The target is a HEAT repeat domain-containing protein from the Pseudomonas aeruginosa group, or possibly one domain of it: MRSVEKLTQYEPTPDVLSSVRSALSDTDELVRLVSAEALGDWKDLSSESLLDNLLKDPDWLVRGEAAISLEKIGSQKNNRNY

The starting binder is a nanobody of 120 residues: QVQLQESGGGLVQPGGSLRLSCAASGLTFGRQYMSWYRQAPGKERELVATTVPGTSVVQYADSVKGRFTISRDNAKNTVSLQMNSLKPEDTAVYYCNLTNRRGFNLNYYWGQGTQVTVSS

The site lies on the target's helices. It includes a hydrophobic patch (Val4, Leu30, Val31, Leu33, Val34), a neighboring surface formed by Trp60, Leu61, Gly64, Ala67 and Ile68, and the charged residues Glu5, Glu37, Arg63, Glu65, Glu71 and Lys72. Numbering runs sequentially along each chain, without an antibody scheme. Every structure and every verdict on binding here is computed, not measured. Each trial mutates the template, meaning the best design so far, and is compared with it.

Do Y33G and F104G improve predicted binding? The binder's Tyr33, in CDR1, rests on the target's Trp60 and Leu61 and hydrogen-bonds to Glu65, while Phe104, in CDR3, covers Val4, Glu5, Leu30, Val31 and Val34. No, predicted binding is far worse, and no reliable pose emerges. Removing both rings probably strips away much of the buried surface, though the loss cannot be divided between them.

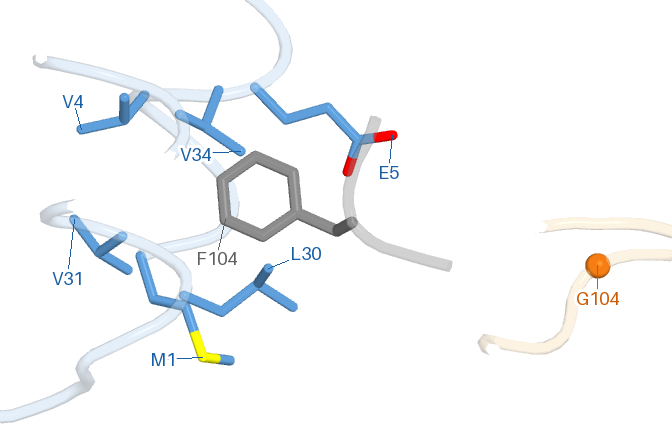
F104G on the earlier pose, near the target's Val4, Leu30, Val31 and Val34, with the old side chain gray, the new residue orange and target residues blue. In every panel, a dashed line is a polar contact in that particular model; some don't hold up in repeat predictions, and the text doesn't count them.

Were the binder to carry V52I and F104W, how would it fare? Its Val52, in CDR2, touches the target's Gly64 and Ile68, and Phe104 lies on the hydrophobic patch. It is predicted to be on par with the template, which stays. Ile52 keeps the same partners, and Trp104 adds the target's Arg2 to the old ones. Both positions seem to accept a larger residue of similar character.

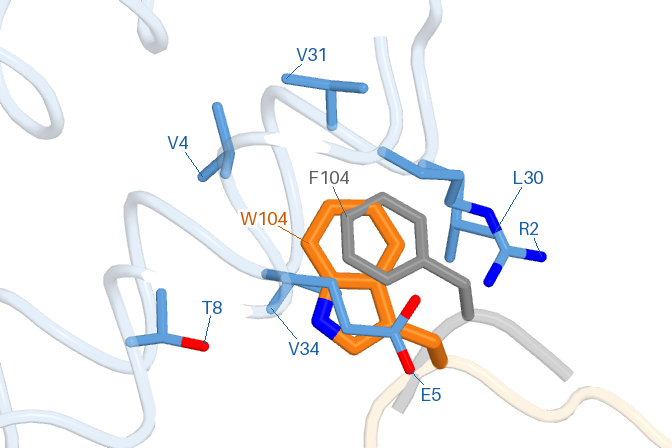
F104W beside the target's Arg2, Val4, Leu30, Val31 and Val34.

Would you expect Y33K and R101K to help? Tyr33 sits on the target's Trp60 and Leu61, and the binder's Arg101, in CDR3, leans on Leu33 and forms a salt bridge with Glu37. No, they are predicted to hinder engagement severely, leaving the pose uncertain. Lys101 preserves the charge, so the more drastic swap of a ring for a charged chain at 33 is the likelier cause.

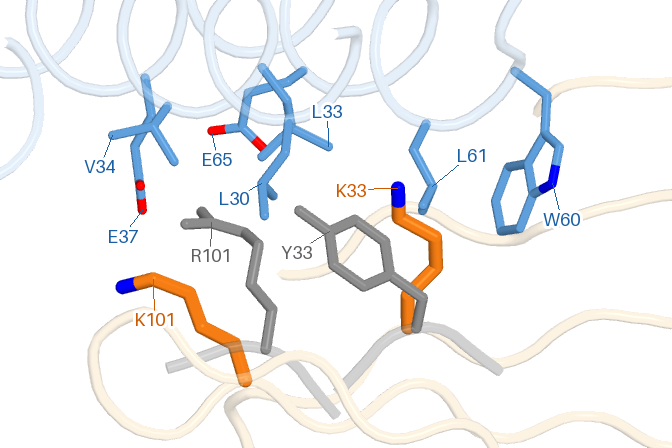
Y33K and R101K on the earlier pose, near the target's Glu37, Trp60, Leu61 and Glu65.

Does R101T alone, replacing the arginine that meets the target's Leu33 and Glu37, strengthen binding? No, predicted binding stays about the same, and the template is unchanged. Thr101 only grazes Leu33, Leu61 and Glu65. Elsewhere, the binder's Arg31 gains a salt bridge to Asp41 and its Pro53 reaches Ile68, while its Phe104 loses Glu5 and its Leu106 loses Leu30. The salt bridge from 101 appears dispensable, perhaps because other contacts compensate.

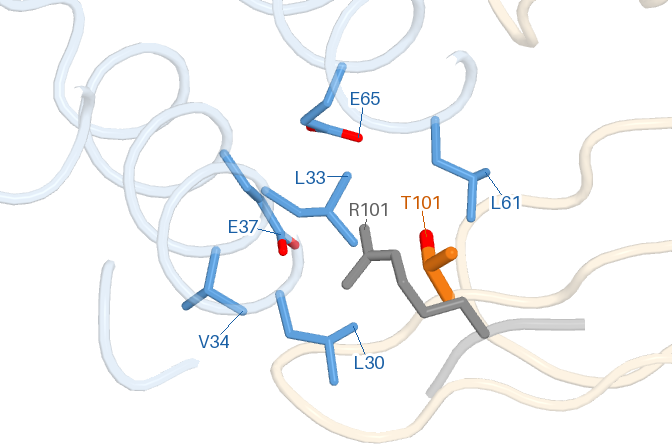
R101T among the target's Leu33, Glu37, Leu61 and Glu65.

How would the binder fare with L106G, which removes a CDR3 side chain lying against the target's Leu30? It is predicted to do far worse than the template, with no dependable pose. The previous trial lost that contact at no net cost, so glycine may do additional harm by loosening the loop that presents Phe104.

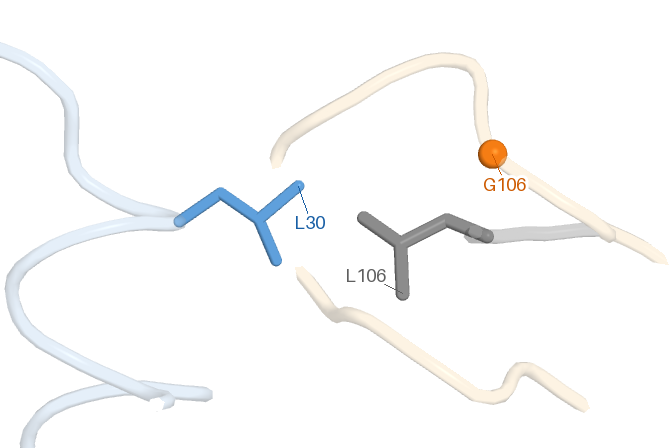
L106G on the earlier pose, next to the target's Leu30.

Should Y33T and R101Q help the binder engage? They replace the ring on the target's Trp60 and Leu61 and the arginine paired with Glu37. No, modelled engagement is far poorer, and the binder cannot be placed with confidence. Since position 101 can give up its charge, suspicion falls on Thr33, which is probably too short to stand in for tyrosine.

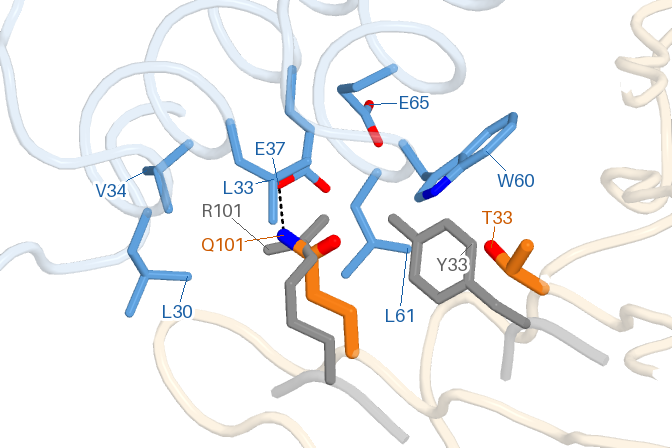
Y33T and R101Q with the target's Leu33, Glu37, Trp60, Leu61 and Glu65.

Do R101E and L106F make a better binder? The old Arg101 pairs with the target's Glu37, and Leu106 touches Leu30. No, predicted binding drops sharply, without a trustworthy pose. Glu101 may be repelled by Glu37 and Glu65, or Phe106 may be too bulky, and this trial cannot separate the two.

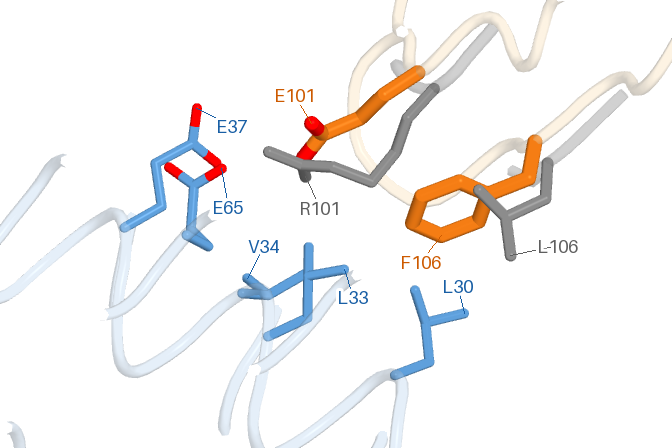
R101E and L106F on the earlier pose, near the target's Leu30, Glu37 and Glu65.

Were L106I to reshape the side chain against the target's Leu30, how would the design compare? It is predicted to bind better, and it becomes the template. Ile106 keeps Leu30 and also reaches Leu61. The binder's Pro53 picks up Ile68, while its framework Tyr37 loses a hydrogen bond to Trp60. Leucine and isoleucine are the same size, so the gain probably comes from shape, with the branch nearer the backbone suiting the space between the target's leucines.

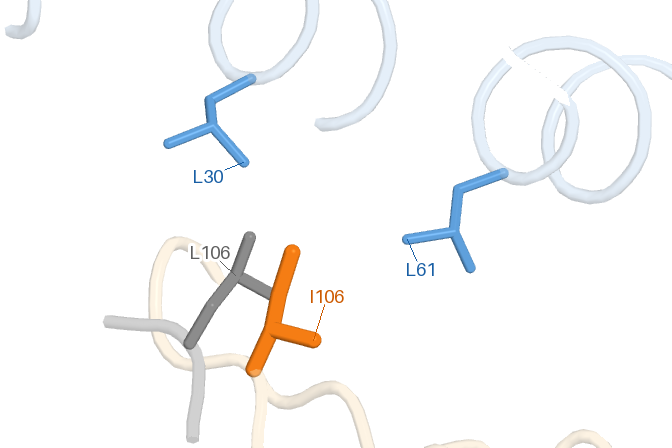
L106I with the target's Leu30 and Leu61.

Would you expect Q32N and R101T to help? The binder's Gln32, in CDR1, has no lasting contact with the target, and in this template Arg101 touches Leu33 and bridges to Glu37 and Glu65. Yes, the pair is predicted to help, and both mutations are carried forward. Asn32 likewise makes no stable contact, and Thr101 settles against Leu61. The binder's Arg31 trades its salt bridge with Glu37 for one with Asp41 and loses its packing against Glu65. R101T was neutral on the earlier template, so the gain could involve Asn32, the presence of Ile106, or both; the contacts do not settle it.

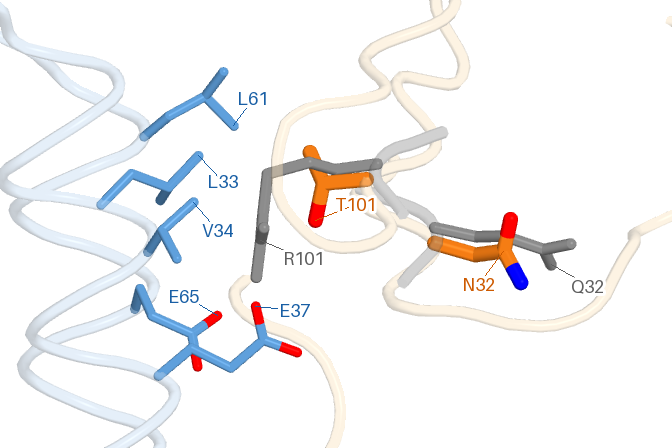
Q32N and R101T, with the target's Leu33, Glu37, Leu61 and Glu65.

Do Q59N and F104I raise predicted binding? The binder's Gln59, in CDR2, hydrogen-bonds to the target's Trp60 backbone and to Arg63, against which it also rests. Phe104 now covers Glu5, Leu30, Val31 and Val34. No, predicted binding is much weaker. Asn59 merely brushes Arg63, and Ile104 retains only Leu30. Each keeps the general chemistry of the old residue but seems to lack its reach.

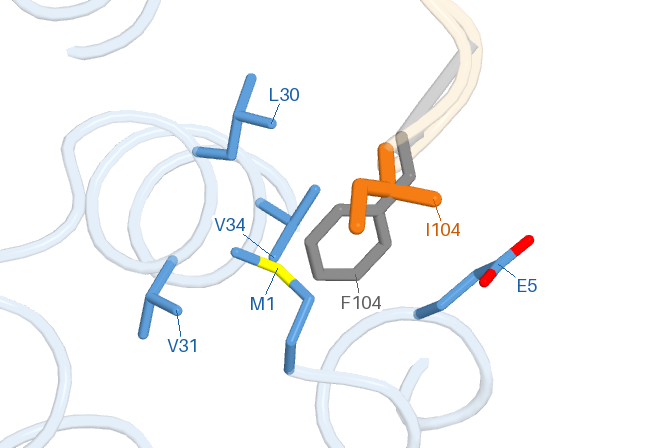
F104I near the target's Glu5, Leu30, Val31 and Val34.

How would the binder fare carrying P53K and F104N? Its Pro53, in CDR2, touches the target's Ile68, and Phe104 covers the patch around Leu30. The prediction is far worse than for the template, with no settled pose. Both mutations put polar groups against hydrophobic surface, and losing proline may also relax the loop, so either could be responsible.

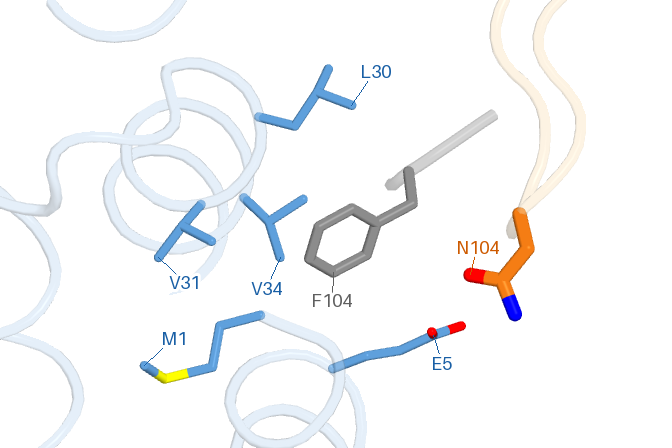
F104N on the earlier pose, facing the target's Leu30, Val31 and Val34.

Should R31Y and T99Y improve engagement? The binder's Arg31, in CDR1, bridges to the target's Asp41 and Glu65, touches Ile68 and sits near the like charge of Lys72. Thr99, in CDR3, rests on Trp60 and Leu61. No, they are predicted to hinder it greatly, and no convincing pose is found. Tyr31 cannot form salt bridges, and Tyr99 may overfill a space suited to threonine.

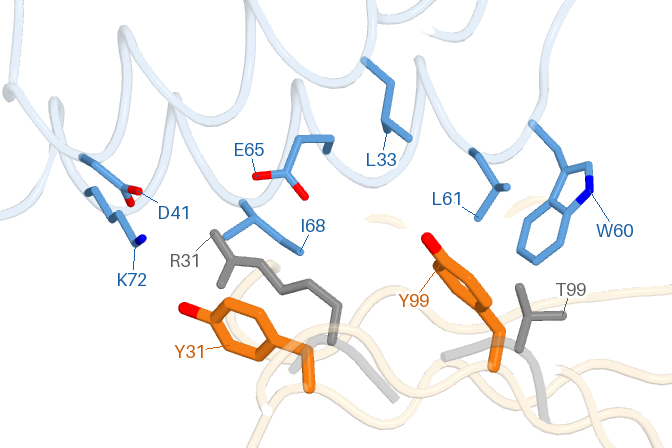
R31Y and T99Y on the earlier pose, near the target's Asp41, Trp60, Leu61, Glu65 and Ile68.

Does S35Y, at a binder serine that only skims the target's Trp60, make binding stronger? No, predicted binding falls steeply, and the pose becomes unreliable. A light contact need not mean spare room: the new ring probably crowds Trp60 or the binder residues around it.

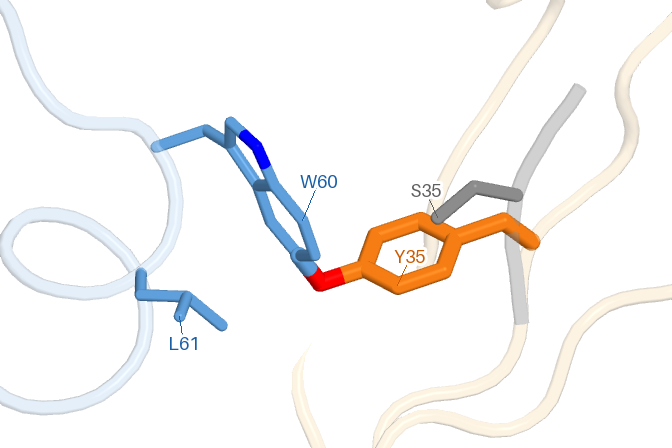
S35Y beside the target's Trp60 and Leu61.

Were the binder given T50W and T55W, how would it do? In its CDR2, Thr50 touches the target's Trp60, and Thr55 touches Ile68 and Glu71. It is predicted to do worse than the template. Trp50 adds Gly64 and Trp55 adds Lys72, while the binder's Tyr33 and Ser56 gain hydrogen bonds to Glu65 and Glu71, respectively. Arg31 switches from Asp41 to Glu37, and Gln59 loses its bond to the Trp60 backbone. The large rings may shift the binder enough to outweigh the added contacts.

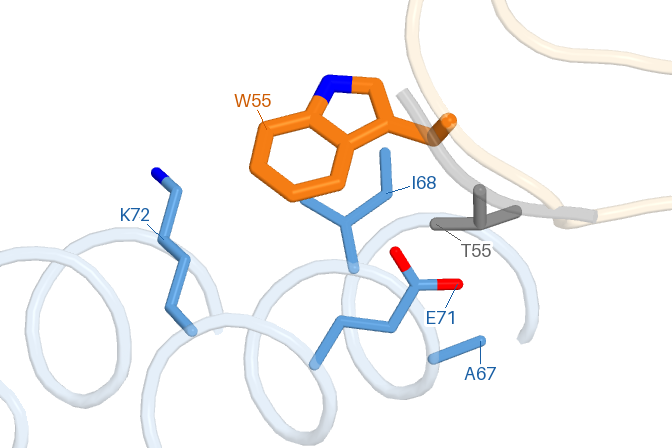
T55W near the target's Ala67, Ile68, Glu71 and Lys72.

Would you expect S35H, a smaller ring at the serine bordering the target's Trp60, to help? No, it is predicted to hinder engagement badly. His35 does press against Trp60, but the binder's Gln59 again loses its hydrogen bond to that residue's backbone. Taken with the tyrosine result, this suggests that bulk at 35 disturbs how Trp60 is seated.

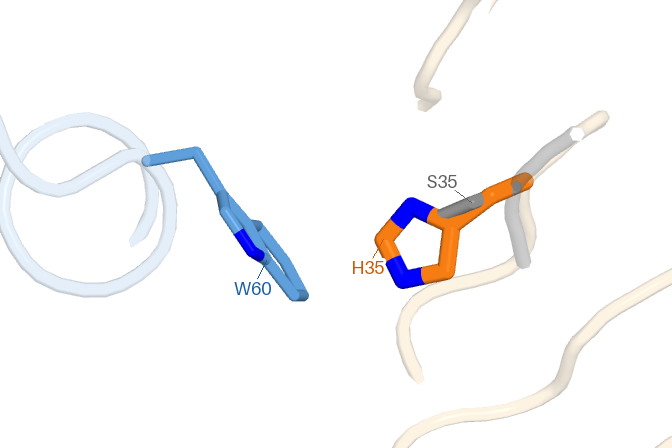
S35H next to the target's Trp60.

Do Y33L and P53V improve binding? In this template, Tyr33 lies on the target's Trp60, Leu61 and Gly64 and hydrogen-bonds to the Glu65 backbone, while Pro53 meets Ile68. No, predicted binding is far worse, with no clear pose. Hydrophobic character alone seems insufficient, since leucine lacks tyrosine's flat ring and hydroxyl and valine lacks proline's backbone constraint. Which matters more is unresolved.

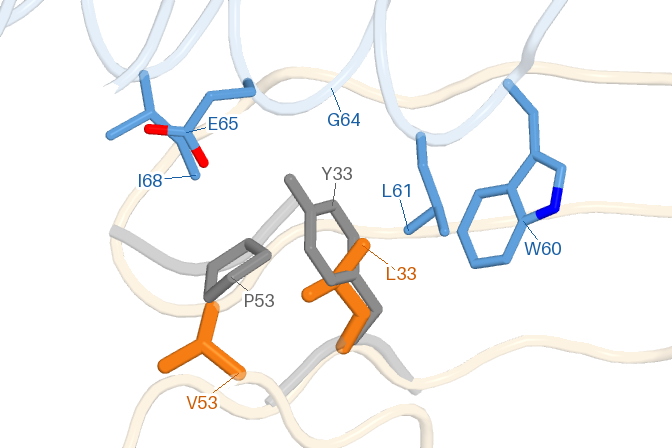
Y33L and P53V on the earlier pose, near the target's Trp60, Leu61, Gly64, Glu65 and Ile68.

How would the binder fare with R31K and T55V? Arg31 bridges to the target's Asp41 and Glu65 and touches Ile68, and Thr55 rests on Ile68 and Glu71. It is predicted to bind better, and this design becomes the template. Lys31 bridges to Glu37 and Glu65 and lies along Glu65 and Ile68, still close to Lys72. Val55 keeps threonine's partners. Lysine may fit the glutamates more neatly, and a methyl in place of a hydroxyl may suit Ile68, but neither mutation is tested alone.

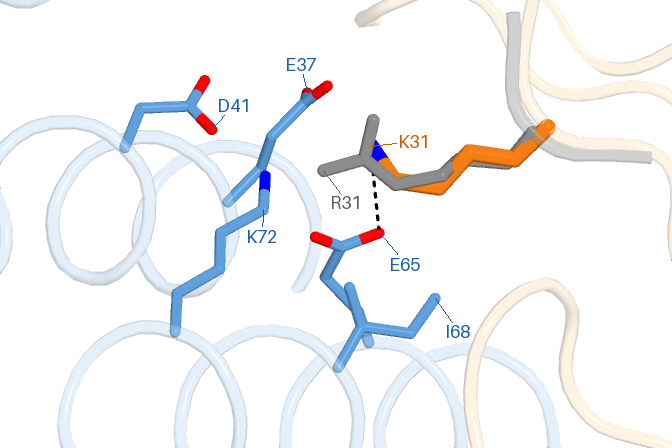
R31K among the target's Glu37, Asp41, Glu65, Ile68 and Lys72.

Should K31R and T99I help? Lys31 pairs with the target's Glu37 and Glu65, and Thr99 rests on Trp60 and Leu61. No, predicted engagement is far poorer, and no credible pose results. Arginine worked at 31 in earlier templates, so Ile99 is the stronger suspect, perhaps through its extra bulk or missing hydroxyl.

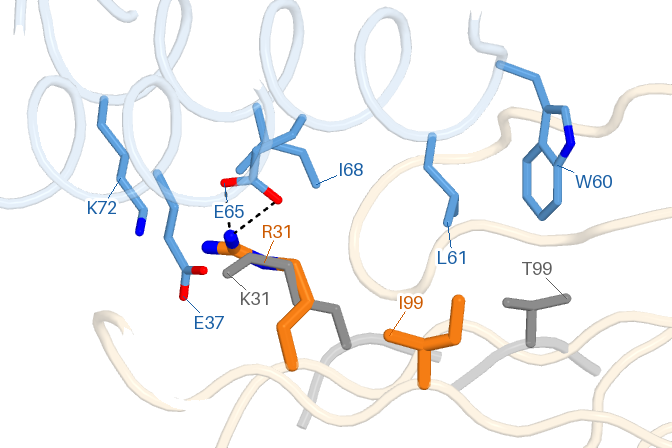
K31R and T99I with the target's Glu37, Trp60, Leu61 and Glu65.

The best design overall carries R31K, Q32N, T55V, R101T and L106I. It is predicted to bind far better than the start, with a confidently modelled interface, and its sequence is: QVQLQESGGGLVQPGGSLRLSCAASGLTFGKNYMSWYRQAPGKERELVATTVPGVSVVQYADSVKGRFTISRDNAKNTVSLQMNSLKPEDTAVYYCNLTNTRGFNINYYWGQGTQVTVSS

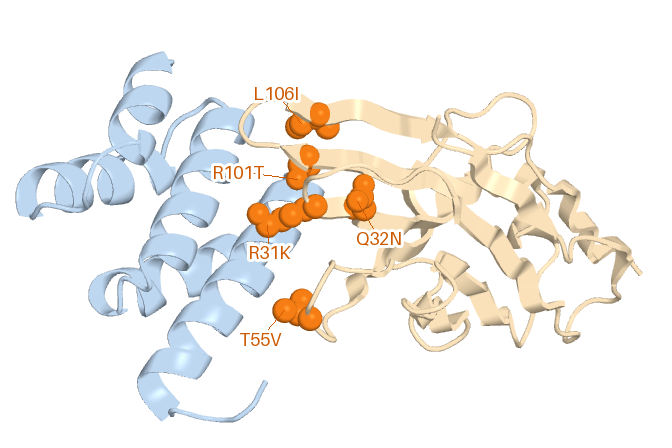
The final complex, with the target pale blue, the binder pale orange and the side chains that differ from the start as orange spheres.

For this target, the predictions favor a binder that cradles Trp60 and Leu61 without crowding them. On the binder, that means tyrosine at 33, small residues at 35, 50 and 99, framework Leu47 alongside, and a glutamine at 59 long enough to hydrogen-bond to the target's Trp60 backbone and Arg63. The target's patch around Leu30, Val31 and Val34 suits a large aromatic at 104, with isoleucine at 106 spanning Leu30 and Leu61. The target's Ala67 and Ile68 are covered by compact hydrophobic residues in CDR2, namely Val52, Pro53, Val55 and Val57. A positive charge at 31, lysine in the best design, complements the target's Glu37 and Glu65, while threonine suffices at 101.

The clearest things to avoid are rings at 35 and glycine at 106. Evidence from paired mutations also argues against losing the aromatics at 33 and 104, shortening 59, replacing Pro53, enlarging 99, placing tryptophans at both 50 and 55, or making 101 acidic. Across the interface, the predictions favor modest refinements of shape over added bulk.